# Replacing residues in a minibinder against YadV

The target is the putative fimbrial chaperone YadV from Citrobacter freundii.

Target sequence: MFYRPSGLTDIASDAPKKLQWQLRNKNGQAVVHVINPTGYFVSFNSISAIVGGKKYNIKNSMIAPKSEFELSVAGLNGSPGKATIDYIAISDFGGPINGKVEI

Starting minibinder: SELRRKYDQIVKNPKNFKPATDDNGKTYYAFDAGAAGPILSFLISRLVKKGKISKFQAKIMASNFKGMPYDQVEKMLKAMVKAIEQ

Here is the predicted structure of the unmutated complex.
């Protein structure tokens, strides 16, 4: 493990809860924009978007430290007003970290 | 540098990417490990040695590269190189 600056009090298991999620429309296709403001890589076992009671699975990804990614949501078109992101992140030793974010 | 050369060997070789179609019929270039497999493995192993990811996360990272869109491959590799250099 590299050094962690003294102002970084987060534990790696807290990093998934600090991700910032947005639902965007890109040329008629819904995309999920995710920003990782932490110093940790965040990996996922699963990510889903729930829109209008319907679940859309998002292909798994890993989000690098201090980075942002766009994830396509297959089958979801238009500009949905609200969504819930339901995820299972993976801890350093493989255990699940569940999260739910309303966007 | 060695890390920049390895980055270039992945992203600048068109044999490492294939045309693919998403579920909405949209085409993109998807990562196909091919000759890039050993190079990617080297970079991932350096992240583990540097303590930036666990060995478990390394397996997930390797799996996530399969079929990854070109622009995400670029972003992920840049982040990996930066983390190794820290």
């Amino acid at each position: 493990m590299f050094y962690r600056p003294s102002g970084l009090t987060d534990i790696a298991s807290d990093a998934p809860k600090k991700l910032q999620w947005q639902l965007r429309n890109k040329n008629g296709q819904a995309v999920v924009h995710v920003i990782n403001p932490t110093g940790y890589f965040v990996s996922f076992n699963s990510i889903s978007a729930i829109v209008g009671g319907k679940k859309y699975n998002i292909k798994n990804s890993m989000i690098a430290p201090k980075s942002e990614f766009e994830l396509s949501v297959a089958g979801l078109n238009g500009s949905p007003g609200k969504a819930t992101i339901d995820y299972i992140a993976i801890s350093d030793f493989g255990g699940p970290i569940n999260g739910k974010v309303e966007i | 540098s060695e890390l920049r050369r390895k980055y270039d060997q992945i992203v600048k070789n068109p044999k490492n990417f294939k045309p693919a179609t998403d579920d909405n019929g949209k085409t993109y270039y998807a990562f196909d490990a091919g000759a890039a497999g050993p190079i990617l493995s080297f970079l991932i192993s350096r992240l583990v040695k540097k303590g930036k990811i666990s060995k478990f996360q390394a397996k997930i990272m390797a799996s996530n590269f399969k079929g990854m869109p070109y622009d995400q491959v670029e972003k992920m590799l840049k982040a990996m190189v930066k983390a190794i250099e820290q």

Every structure and binding effect described here comes from prediction, and none has been measured.

1. The first variant makes the replacement Gln72→Asn in the binder's helix 4, where the glutamine rests against target Phe69 and hydrogen bonds to the backbone of target Glu70. Computed binding goes up, and this becomes the baseline. Asn72 still touches Phe69 but lacks the hydrogen bond, while binder Asn24 trades a bond to target Gly75 for contact with target Gln29. The shorter side chain may fit more easily, though the contacts offer no clear explanation.

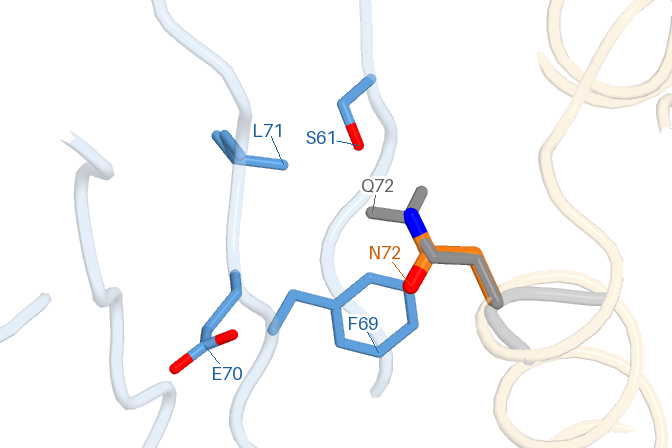
Gln72→Asn beside target Phe69 and Glu70, with the old side chain in gray, the new one in orange and target residues in blue. Here and below, any dashes link polar atoms that lie close in one sampled model; a bond that most other predictions lack is treated as absent in the text.

2. Pro19→Glu changes a strand 1 residue with no steady target contact, and Asn72→Gln restores the original neighbor of target Phe69. Computed binding goes down sharply, so neither is kept. Glu19 finds no lasting partner on the target, and Gln72 stays against Phe69. The drop is larger than the earlier gain at position 72, suggesting that losing the rigid proline also has a cost.

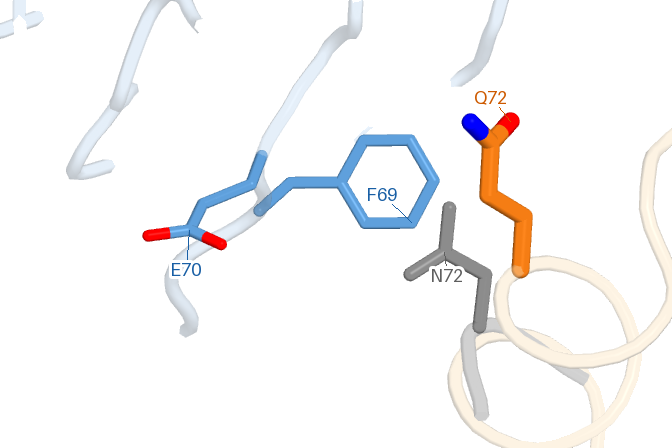
Asn72→Gln next to target Phe69 and Glu70.

3. Met61→Ile in helix 3 comes with Ala83→Gly in helix 4. Both original residues touch target Phe41, and the methionine also meets target Met62. The result is a large fall in computed binding, and the baseline stands. No reliable pose emerges. Branched isoleucine may fit poorly where flexible methionine sat, and glycine may loosen the helix, but their effects cannot be separated.

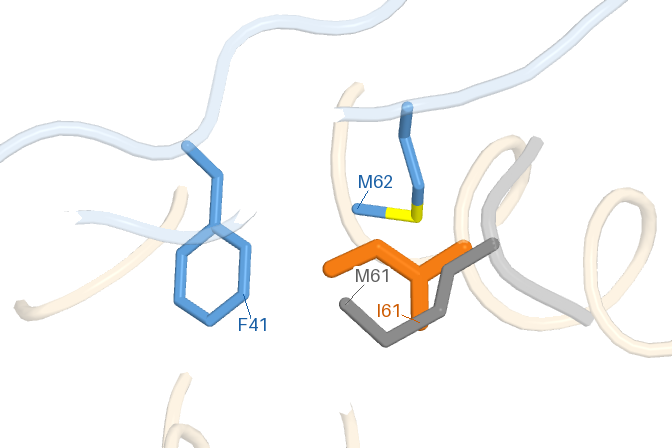
Met61→Ile with target Phe41 and Met62.

4. Ile53→Asp replaces a binder loop residue that also lies against target Phe41. Computed binding drops steeply, and the isoleucine stays. The binder can no longer be placed on the target with confidence. A likely reason is that aspartate removes hydrophobic cover from the aromatic ring and brings a charge that is costly to take out of water.

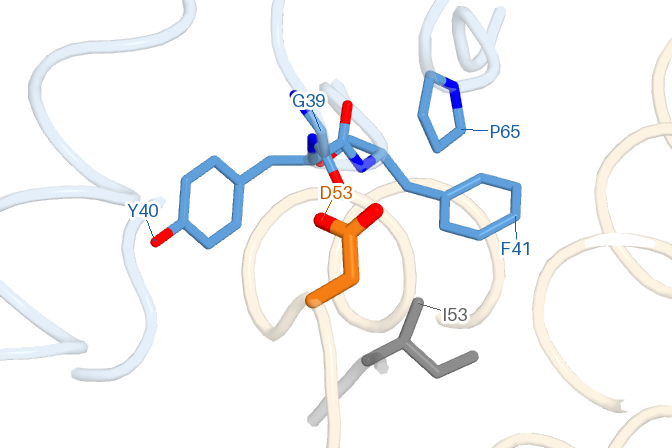
Ile53→Asp, laid onto the baseline's pose, near target Tyr40, Phe41 and Pro65.

5. In helix 4, Lys75→Gly changes a residue that leans on target Phe69. Computed binding goes far down, and the variant is dropped. Its pose is too uncertain for contacts to be read. Lysine's long hydrocarbon stem can cover an aromatic ring, so glycine probably costs that packing as well as some helix stability.

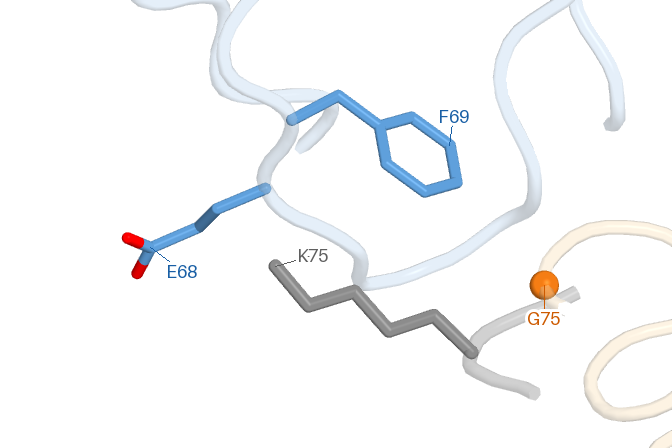
Lys75→Gly beside target Glu68 and Phe69.

6. This variant combines Asp23→Glu and Asn24→Asp in a binder loop with Phe56→Glu in helix 3. The old residues touch target Ala74, Gln29 and Ile90, respectively. Computed binding holds about level, leaving the baseline as it is. Glu23 keeps the Ala74 contact, Asp24 hydrogen bonds to the backbone of target Gly75, and Glu56 only grazes target Gly94. These positions seem tolerant, although opposing effects could be cancelling.

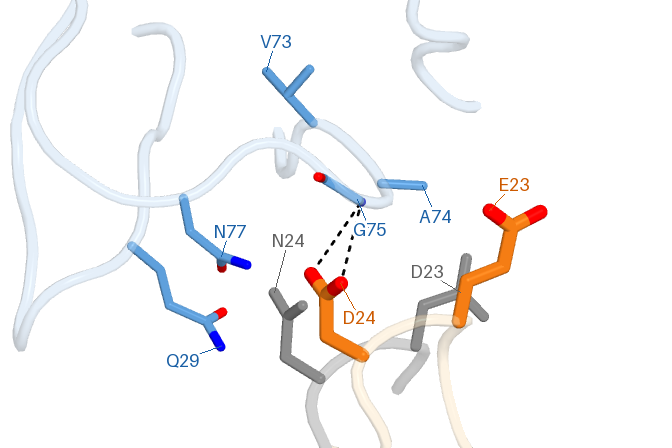
Asn24→Asp and Asp23→Glu near target Gln29, Ala74 and Gly75.

7. Ser54→Asn alters a binder loop residue that just brushes target Asp92. There is little change in computed binding, and the serine is retained. Asn54 settles against Asp92 and hydrogen bonds to its backbone, while binder Asn24 loses touch with target Gln29. An added hydrogen bond may be worth little if it merely replaces one made with water.

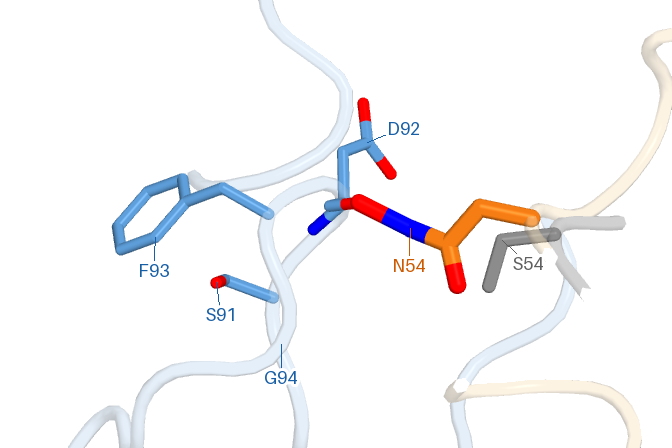
Ser54→Asn alongside target Ser91, Asp92, Phe93 and Gly94.

8. Next is Asn64→Thr, at a helix 3 position in contact with target Ser61. Computed binding stays about the same, and so the baseline is unchanged. Threonine keeps that contact, binder Ser54 bonds to the backbone of target Asp92, and binder Phe56 moves from target Ile90 to Phe93. Either small polar side chain appears adequate here.

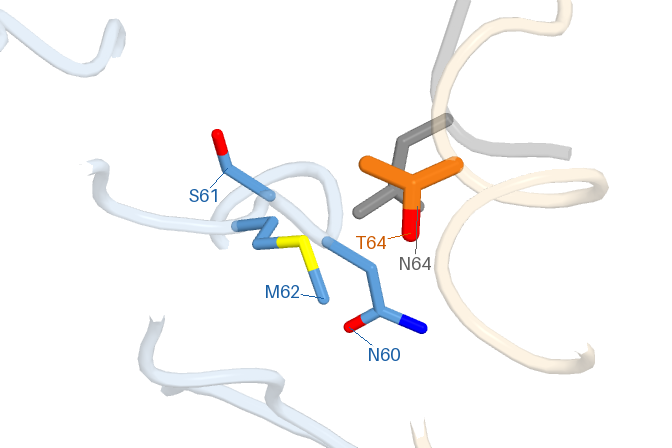
Asn64→Thr with target Asn60, Ser61 and Met62.

9. Leu47→Arg, Phe56→Tyr and Ala83→Phe span helices 2, 3 and 4. The leucine and alanine sit against target Phe41, and binder Phe56 against target Ile90. Computed binding falls a long way, and all three are discarded. Arg47 forms a salt bridge with target Asp92, Tyr56 adds a hydrogen bond to target Asn45, and Phe83 meets target Pro65. However, positions 47 and 83 leave Phe41, and binder Gln57 loses its bond to that residue's backbone. The new contacts may be poor compensation for disturbing this patch.

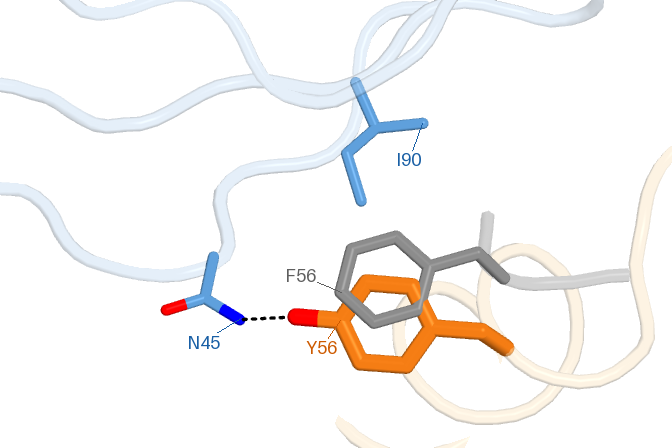
Phe56→Tyr near target Asn45 and Ile90, with the old binder laid onto the new pose.

10. Lys26→Asn in strand 2 is paired with Gln57→Glu in helix 3. The lysine has no steady target contact, and the glutamine hydrogen bonds to the backbone of target Phe41. Computed binding rises, so both enter the baseline. Asn26 makes no steady contact here either. Glu57 touches and hydrogen bonds to target Ser43, but lies near the like charge of target Asp92. The new bond may outweigh the repulsion, or the gain may come indirectly from position 26.

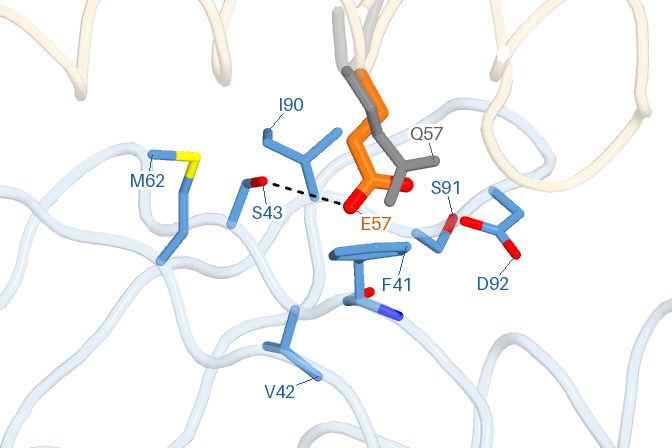
Gln57→Glu among target Phe41, Ser43 and Asp92.

11. Asp32→Asn in a loop accompanies Val73→Ala and Ala83→Glu in helix 4. Of these binder residues, only Ala83 steadily touches the target, at Phe41. Computed binding goes up, and all three are carried forward. Glu83 still meets Phe41, presumably through its hydrocarbon stem. Binder Ile60 gains contact with target Met62, and binder Asn64 and Asn72 bond to the backbones of target Met62 and Glu70. Other contacts disappear, including binder Glu57's bond to target Ser43. The helices may be seating better, but no single replacement can take the credit.

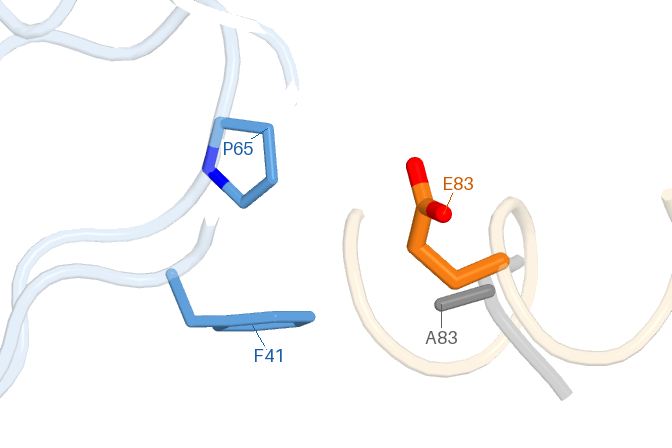
Ala83→Glu beside target Phe41 and Pro65.

12. Leu47→Lys, Met61→Leu and Ala79→Met arrive together. Binder Leu47 touches target Phe41, Met61 touches target Phe41 and Met62, and Ala79 in helix 4 skims target Phe41, Ala64 and Pro65. Computed binding goes down heavily, and none is kept. With no dependable pose, the cause is uncertain: a charge beside the ring, a reshaped side chain at 61 and crowding at 79 are all plausible.

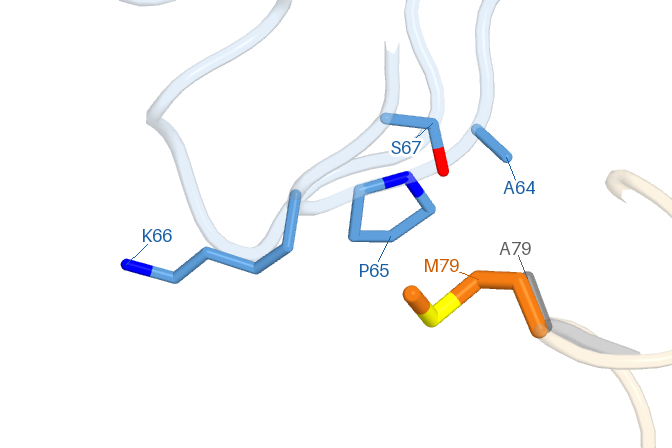
Ala79→Met, laid onto the baseline's pose, near target Ala64 and Pro65.

13. Asn72→Trp replaces the binder residue that now touches target Phe69 and bonds to the backbone of target Glu70. A steep drop in computed binding follows, so asparagine remains. Tryptophan reaches target Phe69 and Leu71 but gives up the hydrogen bond, and binder Asn24 and Asn26 lose their contacts with target Gln29. Its bulk may disturb the neighboring interface, which would fit asparagine's advantage over the longer glutamine too.

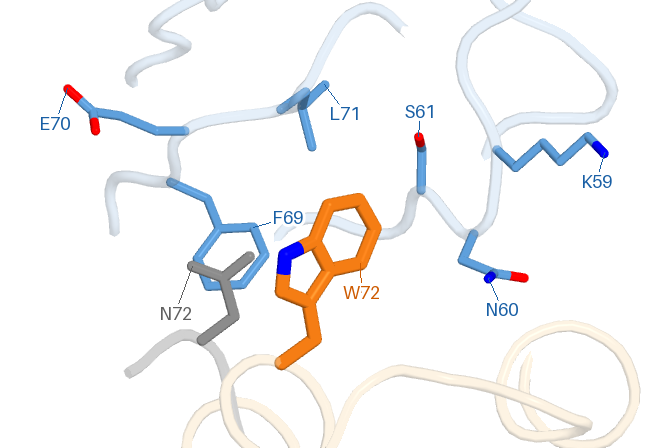
Asn72→Trp among target Phe69, Glu70 and Leu71.

14. This variant carries Asn24→Leu, Ala79→Pro and Met80→Ser. Binder Asn24 touches target Gln29 and bonds to the backbones of target Val73 and Gly75. In helix 4, Ala79 lightly contacts target Phe41, Ala64 and Pro65, and Met80 rests on Phe41. Computed binding plunges, and the baseline holds. No trustworthy pose is found. Each replacement could contribute, since leucine's side chain cannot hydrogen bond, proline tends to break helices, and serine offers little hydrophobic surface.

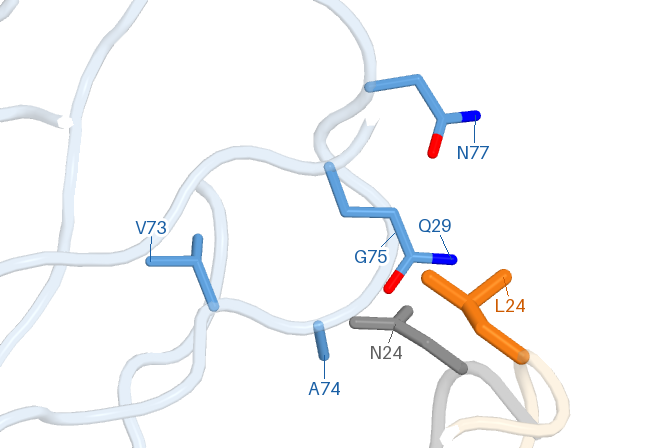
Asn24→Leu, laid onto the baseline's pose, near target Gln29, Val73 and Gly75.

15. Met76→Tyr changes a helix 4 residue that sits among target Phe41, Met62, Ala64 and Phe69. Computed binding goes down, and methionine is retained. Tyrosine bonds to the backbone of Met62 and adds contact with target Ile63, but leaves Phe41. The binder shifts, picking up target Asn60 while its own Asn24 loses its hold. The rigid ring probably cannot fit the space that methionine bends into without moving the binder.

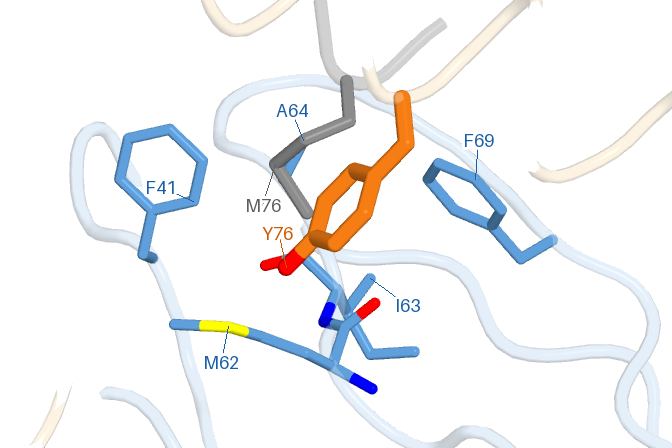
Met76→Tyr amid target Phe41, Met62, Ile63, Ala64 and Phe69.

16. Phe56→Lys swaps the helix 3 ring that lies against target Ile90. Computed binding is essentially unmoved, and the baseline keeps phenylalanine. Lysine also touches Ile90, probably through its stem, while contacts elsewhere come and go. Together with variant 6, this suggests that position 56 does not need an aromatic side chain.

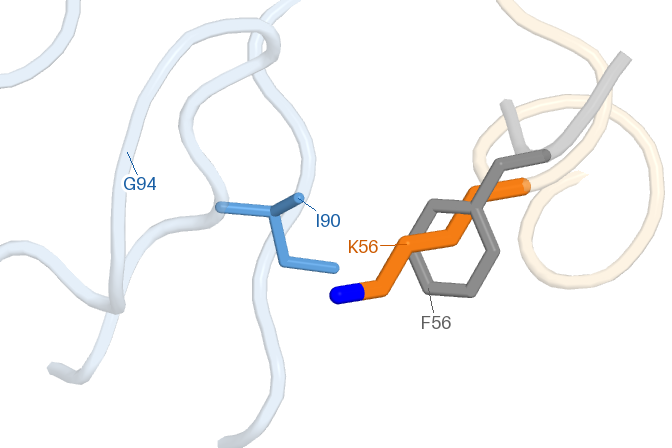
Phe56→Lys next to target Ile90 and Gly94.

17. Met68→Ser, at a binder loop position in light contact with target Ser61, is combined with Glu83→Ile, against target Phe41. The pair sends computed binding down and is set aside. Ser68 grazes target Met62, Ile83 stays on Phe41, and binder Asn64 moves its hydrogen bond from the backbone of Met62 to that of Ser61. These small differences do not explain the loss.

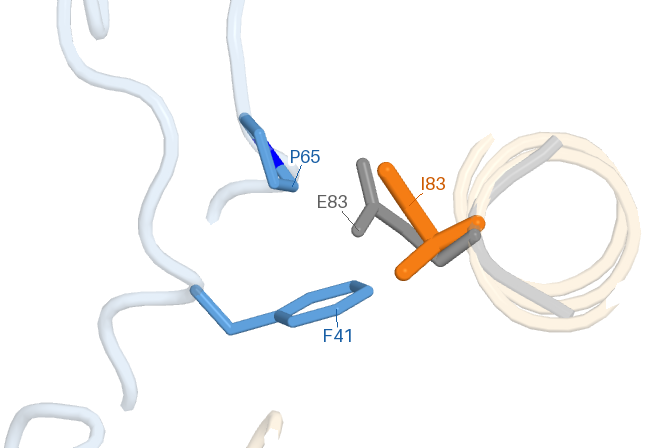
Glu83→Ile with target Phe41 and Pro65.

18. Glu57→Gly replaces a helix 3 side chain that by now makes only glancing contact with target Phe41 and Met62. Computed binding declines, so the replacement is not adopted. Gly57 scarcely reaches target Asp92, and binder Ile60 loses its contact with Met62. Glycine's flexibility may unsettle the helix enough to outweigh any relief from removing a negative charge near Asp92.

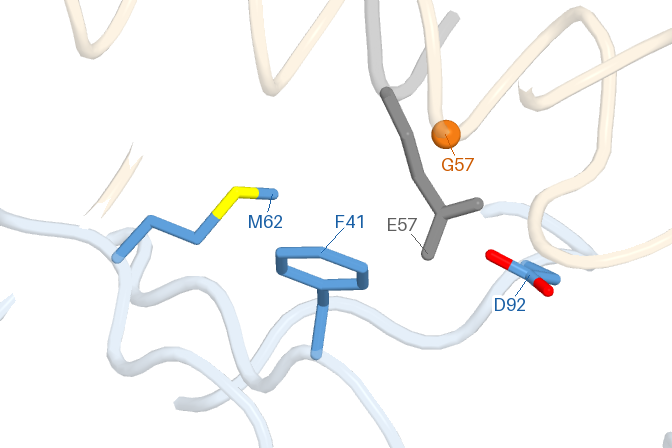
Glu57→Gly near target Phe41, Met62 and Asp92.

19. Glu57→Lys changes the same binder residue, at the fringe of target Phe41 and Met62. Computed binding goes up, and lysine joins the baseline. Lys57 lies against target Asp92, forms a salt bridge with it and hydrogen bonds to the backbone of Phe41, as the original glutamine did. It likely helps by supplying a complementary charge on a long side chain that, unlike glycine, suits a helix.

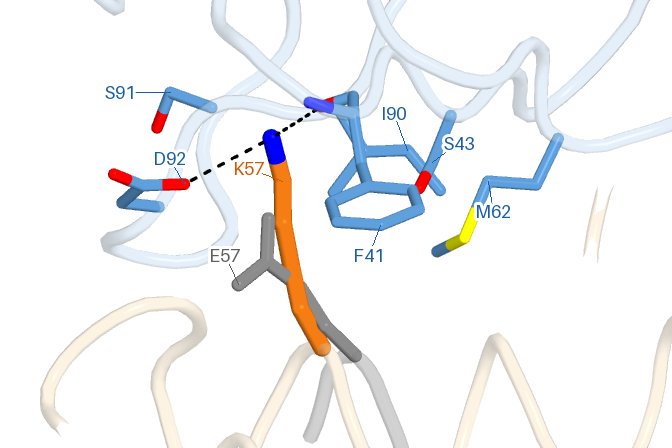
Glu57→Lys among target Phe41, Ser43, Met62 and Asp92.

Variant 19 is the best design overall, with computed binding far above that of the start. It carries Lys26→Asn, Asp32→Asn, Gln57→Lys (by way of glutamate), Gln72→Asn, Val73→Ala and Ala83→Glu.

Final sequence: SELRRKYDQIVKNPKNFKPATDDNGNTYYAFNAGAAGPILSFLISRLVKKGKISKFKAKIMASNFKGMPYDNAEKMLKAMVKEIEQ

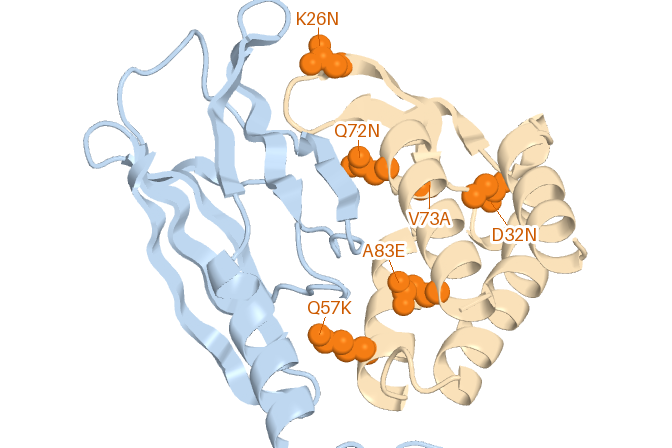
The final complex, with the target in pale blue, the binder in pale orange and side chains that differ from the start as orange spheres.

Against YadV, the predictions favor a binder that covers the hydrophobic patch formed by target Phe41, Met62 and Phe69. Binder Ile53, Met61, Met76 and Met80 provide nonpolar, mostly flexible side chains around Phe41, while binder Lys75 lies along Phe69. Single replacements support the importance of positions 53, 75 and 76. The evidence for 61 and 80, and for nearby binder Leu47 and Ala79, comes only from combined changes, as does that for glutamate at 83.

Around this patch, the predictions favor polar side chains of suitable length and charge. The clearest cases are lysine at binder position 57, paired with target Asp92, and a compact asparagine at 72, beside target Phe69 and Glu70. Binder Asn24 and Asn64 add hydrogen bonds to the target's backbone, and binder Asn26 bonds to target Gln29. Binder positions 23, 24, 54, 56 and 64 accept some polar or charged alternatives with little computed effect.

The predictions argue against aspartate at binder position 53, large rings at 72 or 76, and glycine in the contacting helices. Variants that put a positive charge at 47 or a proline at 79 also fare badly, though other replacements accompany them. A new hydrogen bond or salt bridge is no guarantee of better computed binding, especially when it comes at the expense of packing on target Phe41.